# Side-chain changes in a nanobody modeled against a Streptomyces acetyltransferase

The target is a GNAT-family acetyltransferase from Streptomyces.

Target sequence: MRADADLPRLVWELRTREAVVGYLEALDGDSVWVCHIGVDPQYRGRGYATRLLQAVLAFRADAPIGLAAAPFPSWREPGLTHDGLRAWYVRHGFHPEPRREDPYRMIRLPASC

Starting nanobody, numbered sequentially along the chain: QVQLVESGGGLVQAEGSLRLSCLVSGDISGFYTMGWYRQAPGKQREFVARILDPLLLIYADSVRGRFTISKDNSKKTLYLQMGSLQPEDTAVYYCRLDAGRVYWGQGTQVTVSS

Computed backbone of the complex, before any changes:
Amino acid sequence: MRADADLPRLVWELRTREAVVGYLEALDGDSVWVCHIGVDPQYRGRGYATRLLQAVLAFRADAPIGLAAAPFPSWREPGLTHDGLRAWYVRHGFHPEPRREDPYRMIRLPASC
Amino acid sequence: QVQLVESGGGLVQAEGSLRLSCLVSGDISGFYTMGWYRQAPGKQREFVARILDPLLLIYADSVRGRFTISKDNSKKTLYLQMGSLQPEDTAVYYCRLDAGRVYWGQGTQVTVSS
């Protein structure tokens, strides 16, 4: 099944009464890695992805949070381009930290001290 | 001044269900969040679920789809509905409240037999 050393995986769910309309998945360790952000296409344009991102930033305001600024394979239709996603993450305090194997990597460092 | 009292634990067979309750006593003003943690013997306390507001919930992936967190403000009670229980869910379950300070309940034992 799973190795004992796996980091906890947490899922933020955003709901409208009876349905999950968006979610964020992250690995929660010394730093946080956001694996996925998805919003139901019917509910896009309402700020829900921003609300999910802000929630994880607040949850671990004390820690680095990393991700890849690439379209997540959540729903069948593509979202923003790589440039649009990068700009969106920059507005939320992320900056590029590219790696050879992860060229779209970005990180948000803790705000204080 | 805030107290948290858990109840609803017990012994249940695999695939069974339990509902945990956490009664909040004392005065709480302002913004706060509540959640559930658990600790199995010989392991560190681990996150289970948290409710941020009625529309924004957090679950450990290991319980998502099986557990449901909810809160009834009129009864000042946090709930954890646990379904499809497995032996790996055996633990002491703790209620937690964050309101500038952190408050913990005393815990309630859940034992899932195979």

All structures and binding outcomes below are predictions drawn from modeled complexes, not measurements.

## Step 1. Asp53Thr/Ile58Tyr

The interface after Asp53Thr/Ile58Tyr is predicted to be far less stable than that of the starting design, the initial template. In the binder's CDR2 loop, Asp53 forms a salt bridge with target Arg51, while Ile58 rests against target Trp12 and Phe59. The variant cannot be placed reliably, and either lost charge or added bulk could be responsible.

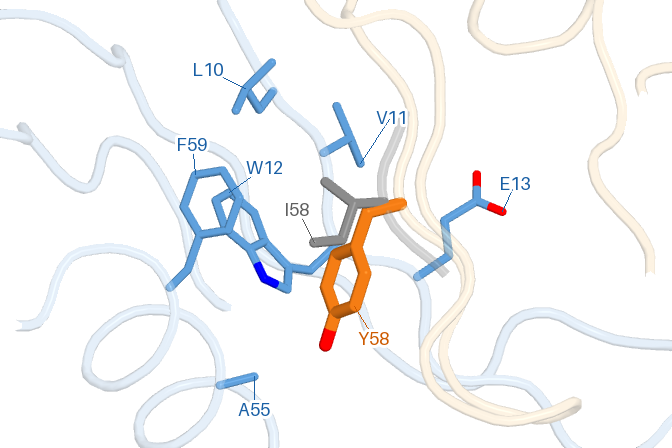
Ile58Tyr overlaid on the template's pose near target Trp12 and Phe59, with the old side chain gray, the new one orange and target residues blue. These views use one predicted model apiece and draw its polar contacts as dashes; the text follows the consensus of the predictions, so the two can differ.

## Step 2. Asp53Tyr

Modeled alone, Asp53Tyr appears to impair binding severely, leaving no dependable complex. Tyrosine is large and neutral and cannot replace the salt bridge to target Arg51, which suggests that this position needs an acid.

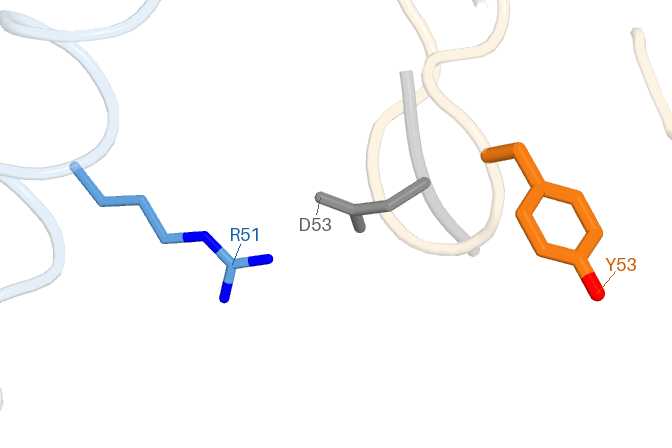
Asp53Tyr overlaid on the template's pose beside target Arg51.

## Step 3. Leu57Ile/Tyr59Val

With the template as the baseline, Leu57Ile/Tyr59Val raises predicted affinity. Both CDR2 positions keep their backbone hydrogen bonds, 57 to target Glu13 and 59 to target Val11, while giving up side-chain contact with target Arg15 and Glu13, respectively. Isoleucine and valine are β-branched and favor extended backbones, so they may steady this pairing with the target's strand. Both changes enter the template.

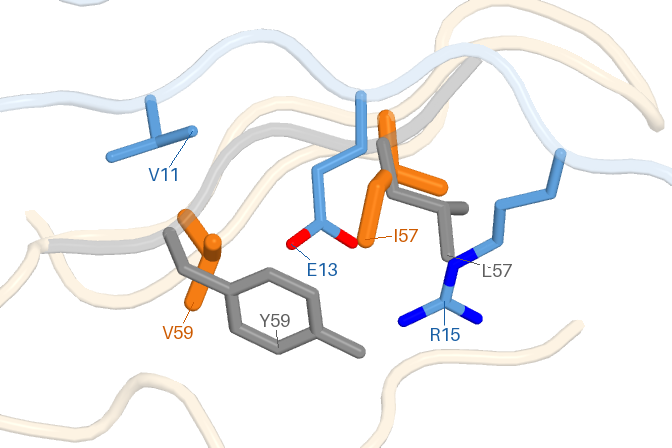
Leu57Ile/Tyr59Val alongside target Val11, Glu13 and Arg15.

## Step 4. Leu56Tyr/Ile57Tyr

The Leu56Tyr/Ile57Tyr mutant looks like a large setback in predicted binding. In the template, Leu56 lies against target Leu14 and Ile57 hydrogen-bonds to target Glu13. Adjacent aromatic rings may crowd this stretch, but the variant's placement is too uncertain to tell.

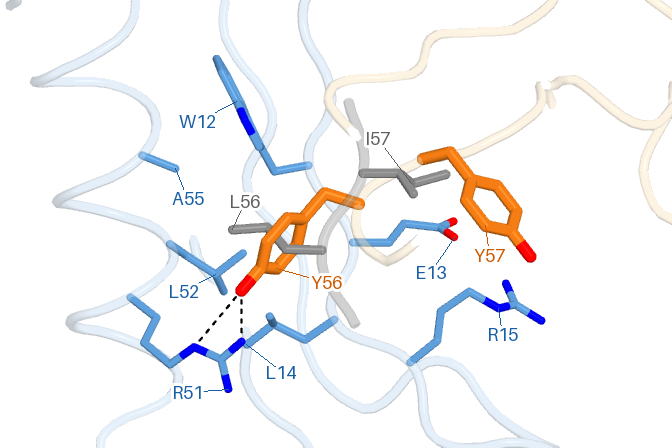
Leu56Tyr/Ile57Tyr near target Trp12, Glu13, Leu14 and Arg15.

## Step 5. Leu52Phe/Ile57Gly/Ile58Val

Were the binder to take on Leu52Phe/Ile57Gly/Ile58Val, the expected result would be a loss of binding. The binder's Leu52 only grazes target Trp12 and Ala55, whereas Phe52 reaches target Phe59. Val58 trades that same ring for target Val11, and framework Arg64 shifts its salt bridge from target Glu13 to Glu25. Gly57 retains the backbone bond, though its flexibility may loosen the strand.

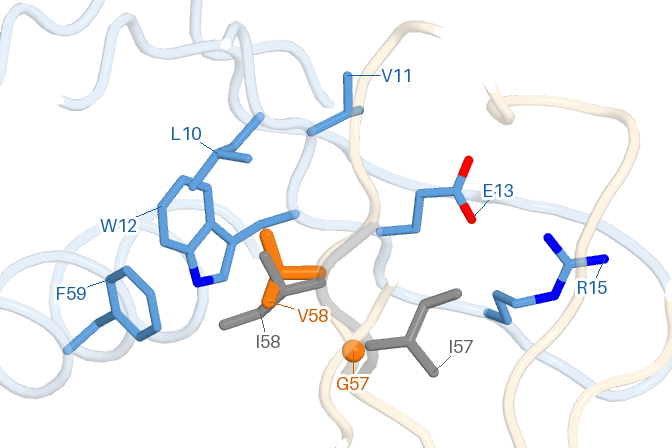
Ile57Gly and Ile58Val near target Trp12, Glu13 and Phe59.

## Step 6. Leu52Ser/Val59Tyr

After Leu52Ser/Val59Tyr, the modeled interface is much less stable, and no trustworthy arrangement emerges. Serine puts a small polar group near target Trp12 and Ala55, while tyrosine reverses part of step 3 opposite target Val11. The starting design accommodates Tyr59, which casts some suspicion on the serine without isolating it.

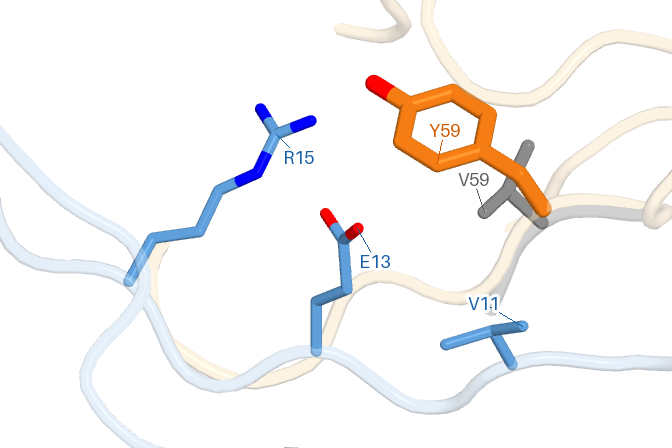
Val59Tyr overlaid on the template's pose near target Val11 and Glu13.

## Step 7. Ile58Val

Here the model carries only Ile58Val, which appears to weaken binding greatly. Ile58 touches target Leu10, Trp12 and Phe59, but valine, a carbon shorter, keeps only Trp12. In this template, the smaller side chain probably leaves the hydrophobic patch underfilled.

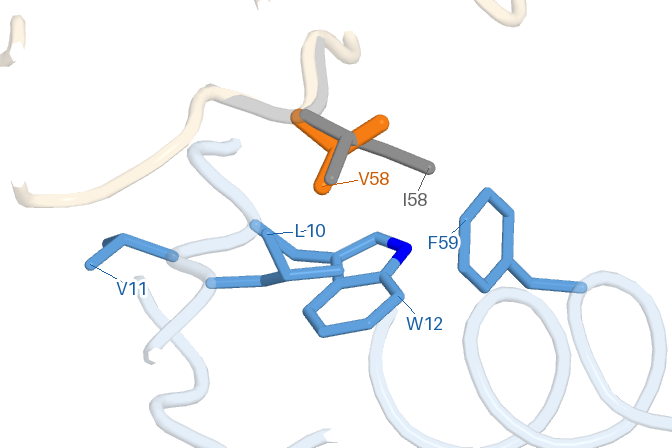
Ile58Val facing target Leu10, Trp12 and Phe59.

## Step 8. Ile57His

Relative to the template, Ile57His lowers predicted affinity. Histidine preserves the backbone bond to target Glu13 and adds contact with target Arg15. However, the binder's Arg50 leaves target Phe59, and its Arg64 again exchanges target Glu13 for Glu25. As in step 3, touching Arg15 seems less valuable than having a strand-favoring residue here.

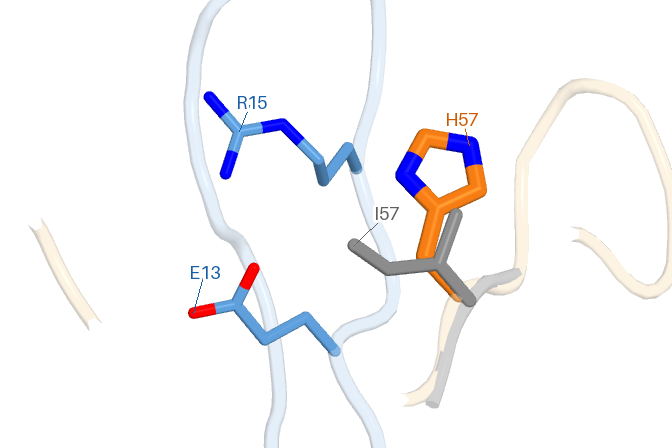
Ile57His beside target Glu13 and Arg15.

## Step 9. Arg50Phe/Leu55Thr/Ile58Phe

The Arg50Phe/Leu55Thr/Ile58Phe mutant looks far poorer in prediction and lacks a credible bound position. The changes affect Arg50's contact with target Phe59, the residue whose backbone bonds to target Arg15, and the hydrophobic contacts of Ile58. As in step 1, a ring at 58 may be too large, although neither step tests it alone.

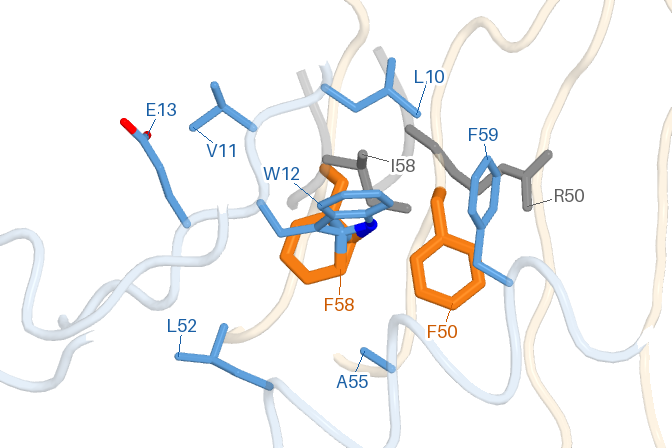
Arg50Phe and Ile58Phe near target Leu10, Trp12 and Phe59.

## Step 10. Arg50Phe/Asp53Glu/Ile58Val

If the binder adopted Arg50Phe/Asp53Glu/Ile58Val, binding would be expected to improve. Glu53 maintains the salt bridge to target Arg51. Phe50 only brushes target Phe59, but the binder's Leu52 now meets that ring, and Val58 reaches target Leu10, Trp12 and Phe59, unlike in step 7. The accompanying changes may reseat the loop so that valine suffices. All three are carried into the template.

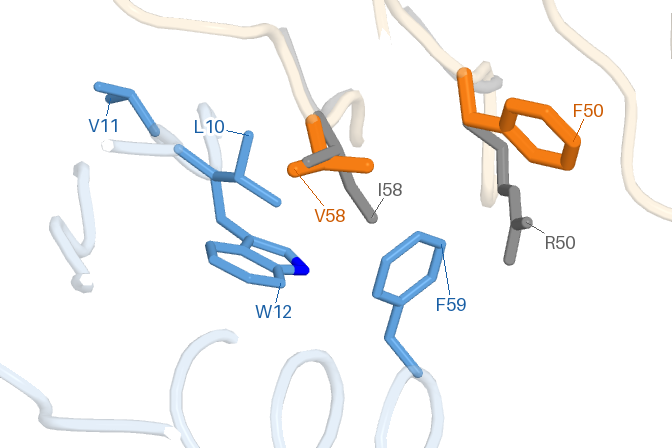
Arg50Phe and Ile58Val near target Leu10, Trp12 and Phe59.

## Step 11. Leu55Lys/Ile57Val/Val59Arg

The interface following Leu55Lys/Ile57Val/Val59Arg is computed to be far less stable. The backbone bonds persist, and Arg59 gains a salt bridge to target Glu13 as position 57 loses side-chain contact with it. Added positive charge near target Arg15 and Arg51 may be unfavorable, but the contacts do not explain so large a drop.

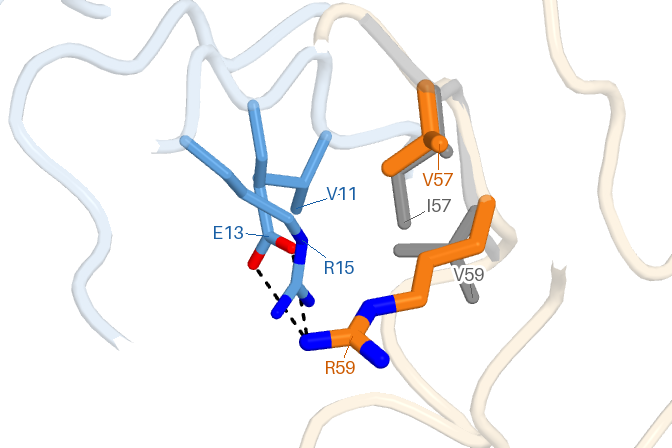
Ile57Val and Val59Arg alongside target Val11, Glu13 and Arg15.

## Step 12. Glu53Asp/Val59Tyr

The modeled change is Glu53Asp/Val59Tyr, and it appears to damage binding badly, with no convincing complex. Both residues come from the starting design, where they engage target Arg51 and Val11. Their suitability seems to depend on the rest of the loop, which may now need glutamate's longer reach.

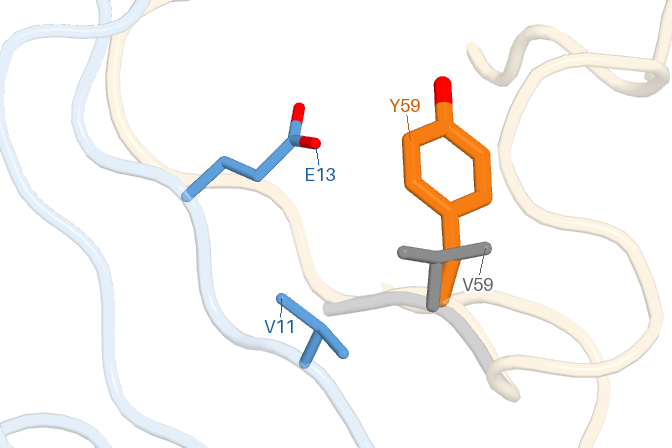
Val59Tyr near target Val11 and Glu13.

## Step 13. Phe50Ile/Leu55Lys/Ile57Thr

Against the template, Phe50Ile/Leu55Lys/Ile57Thr keeps predicted affinity near baseline and is not retained. Ile50 skims target Phe59 as phenylalanine does, while Lys55 and the β-branched Thr57 preserve the backbone bonds. The binder's Phe47 and Val58 lose target Phe59, and its Arg64 switches to target Glu25. Lys55 is tolerable here, so it is unlikely to explain step 11 by itself.

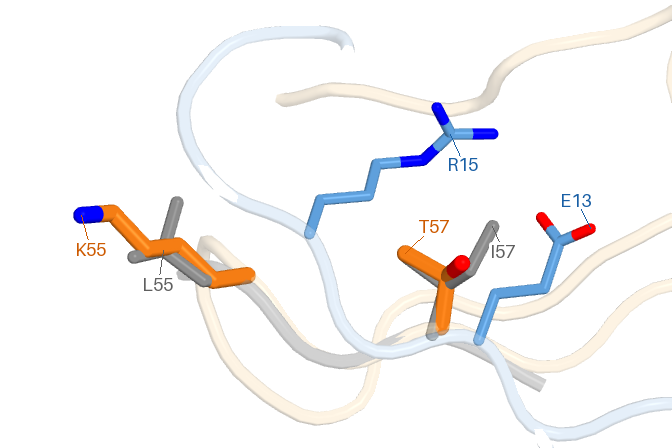
Leu55Lys and Ile57Thr near target Glu13 and Arg15.

## Step 14. Leu52Ser/Leu55Phe/Ile57Thr

The Leu52Ser/Leu55Phe/Ile57Thr mutant looks much weaker in the model, and its position on the target is unresolved. Since Thr57 is tolerated in step 13, the likelier causes are a ring at 55, near target Arg15, or the loss of the binder's Leu52, which in this template touches target Phe59.

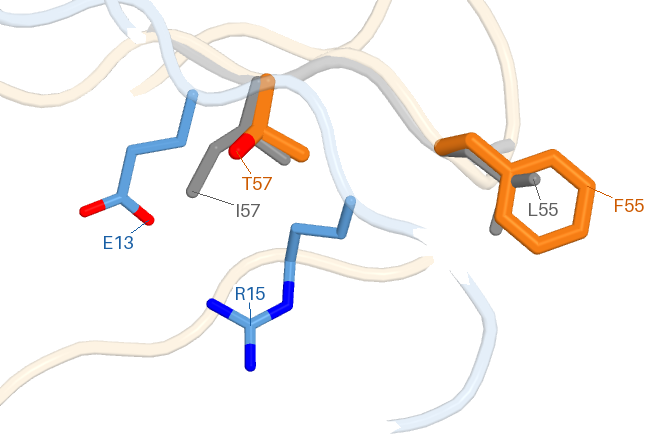
Leu55Phe and Ile57Thr near target Glu13 and Arg15.

## Step 15. Leu55Ile/Leu56Arg/Val58Ile

Introducing Leu55Ile/Leu56Arg/Val58Ile would bring a large predicted loss of binding, with no reliable placement. The changes at 55 and 58 are conservative. Arg56, however, replaces a hydrophobic contact with target Leu14 by a positive charge near target Arg51, making it the most plausible cause.

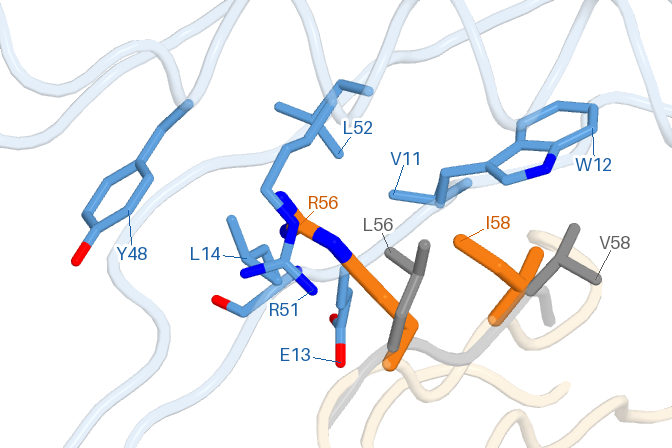
Leu56Arg and Val58Ile overlaid on the template's pose near target Trp12, Leu14 and Arg51.

## Step 16. Leu55Asp

With Leu55Asp, the interface is predicted to be more stable. Aspartate keeps the backbone bond to target Arg15 and joins the binder's Glu53 in pairing with target Arg51. The added salt bridge apparently outweighs the contacts that the binder's Leu52 and Val58 lose with target Phe59. This change joins the template.

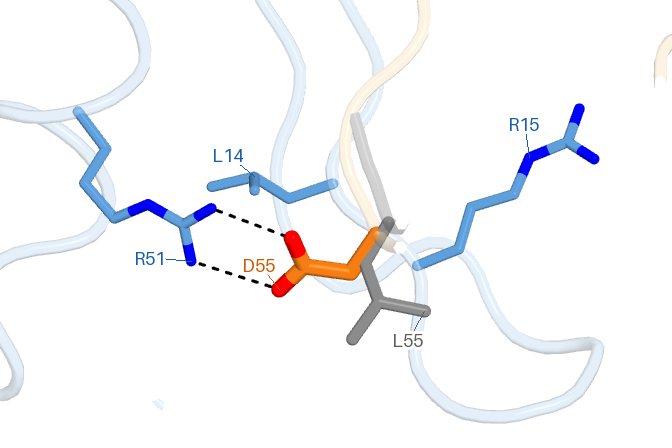
Leu55Asp near target Leu14, Arg15 and Arg51.

## Step 17. Val59Trp

When Val59Trp is modeled, it appears to leave binding essentially unaffected. Tryptophan keeps the backbone bond to target Val11 and adds contact with target Glu13. There is evidently room for a large ring but no clear benefit, so the template keeps valine.

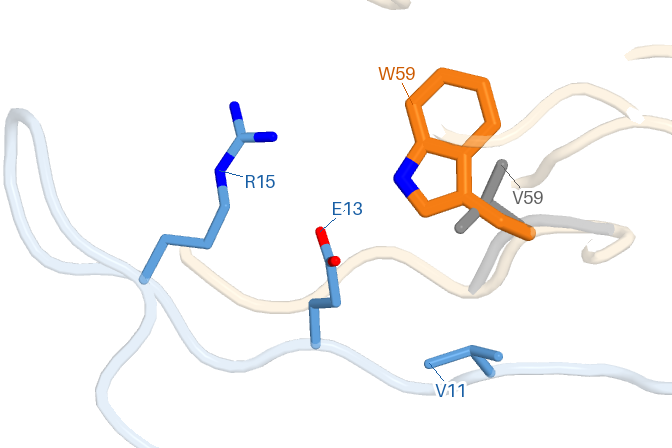
Val59Trp alongside target Val11, Glu13 and Arg15.

## Step 18. Asp55Glu/Val58Ile

Compared with the template, Asp55Glu/Val58Ile reduces computed affinity. Glu55 retains both the backbone bond to target Arg15 and the salt bridge to target Arg51, and Ile58 regains target Phe59. These contacts do not account for the decline, though the longer side chains may fit less comfortably.

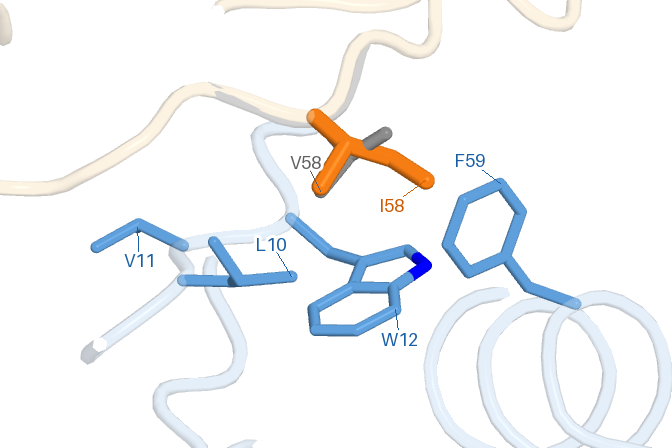
Val58Ile facing target Leu10, Trp12 and Phe59.

## Step 19. Val59Asp

The Val59Asp mutant looks like a major decline in predicted binding. The backbone bond to target Val11 survives, but the neighboring Val58 slips from target Leu10 toward Val11. Aspartate is a poor strand former and brings negative charge near target Glu13, either of which could unsettle the pairing.

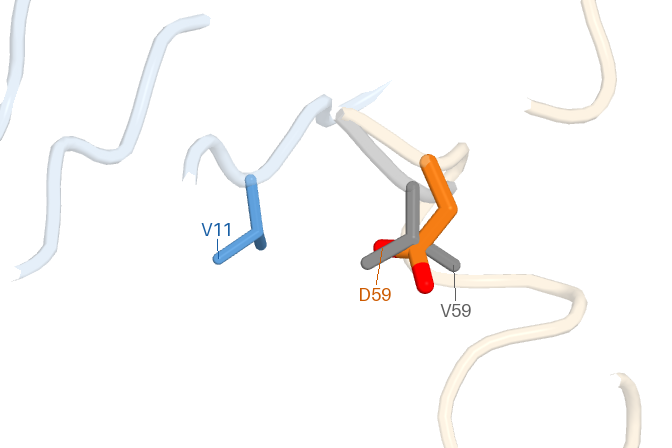
Val59Asp beside target Val11.

## What the target favors in a binder

The best design is the template from step 16, carrying Arg50Phe/Asp53Glu/Leu55Asp/Leu57Ile/Ile58Val/Tyr59Val. Its interface is modeled with confidence, and it is predicted to bind far better than the starting design.

Final sequence: QVQLVESGGGLVQAEGSLRLSCLVSGDISGFYTMGWYRQAPGKQREFVAFILEPDLIVVADSVRGRFTISKDNSKKTLYLQMGSLQPEDTAVYYCRLDAGRVYWGQGTQVTVSS

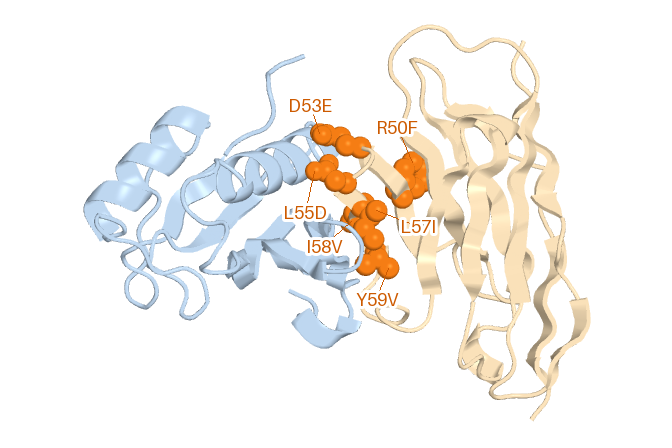
The final complex, with the target pale blue, the binder pale orange and side chains that differ from the start as orange spheres.

The predictions favor a binder that pairs with the target's strand, with backbone hydrogen bonds from binder positions 55, 57, 59 and 61 to target Arg15, Glu13, Val11 and Arg9, respectively. Isoleucine suits position 57 and valine suits 59, where tryptophan is also tolerated. Acidic side chains, best as Glu53 and Asp55, engage target Arg51, while the binder's Arg64 pairs with target Glu13.

Hydrophobic contact comes from the binder's Leu56 against target Leu14, Val58 against target Leu10 and Trp12, and framework Phe47 against target Leu10 and Phe59. Position 58 appears to need a compact aliphatic residue, with the choice between valine and isoleucine depending on the surrounding loop.

The predictions argue against losing the acid at binder position 53, or placing histidine at 57 or aspartate at 59. Serine at 52, tyrosine or arginine at 56, glycine or tyrosine at 57, and aromatic rings at 58 are also disfavored, though less certainly, because each appears only alongside other changes.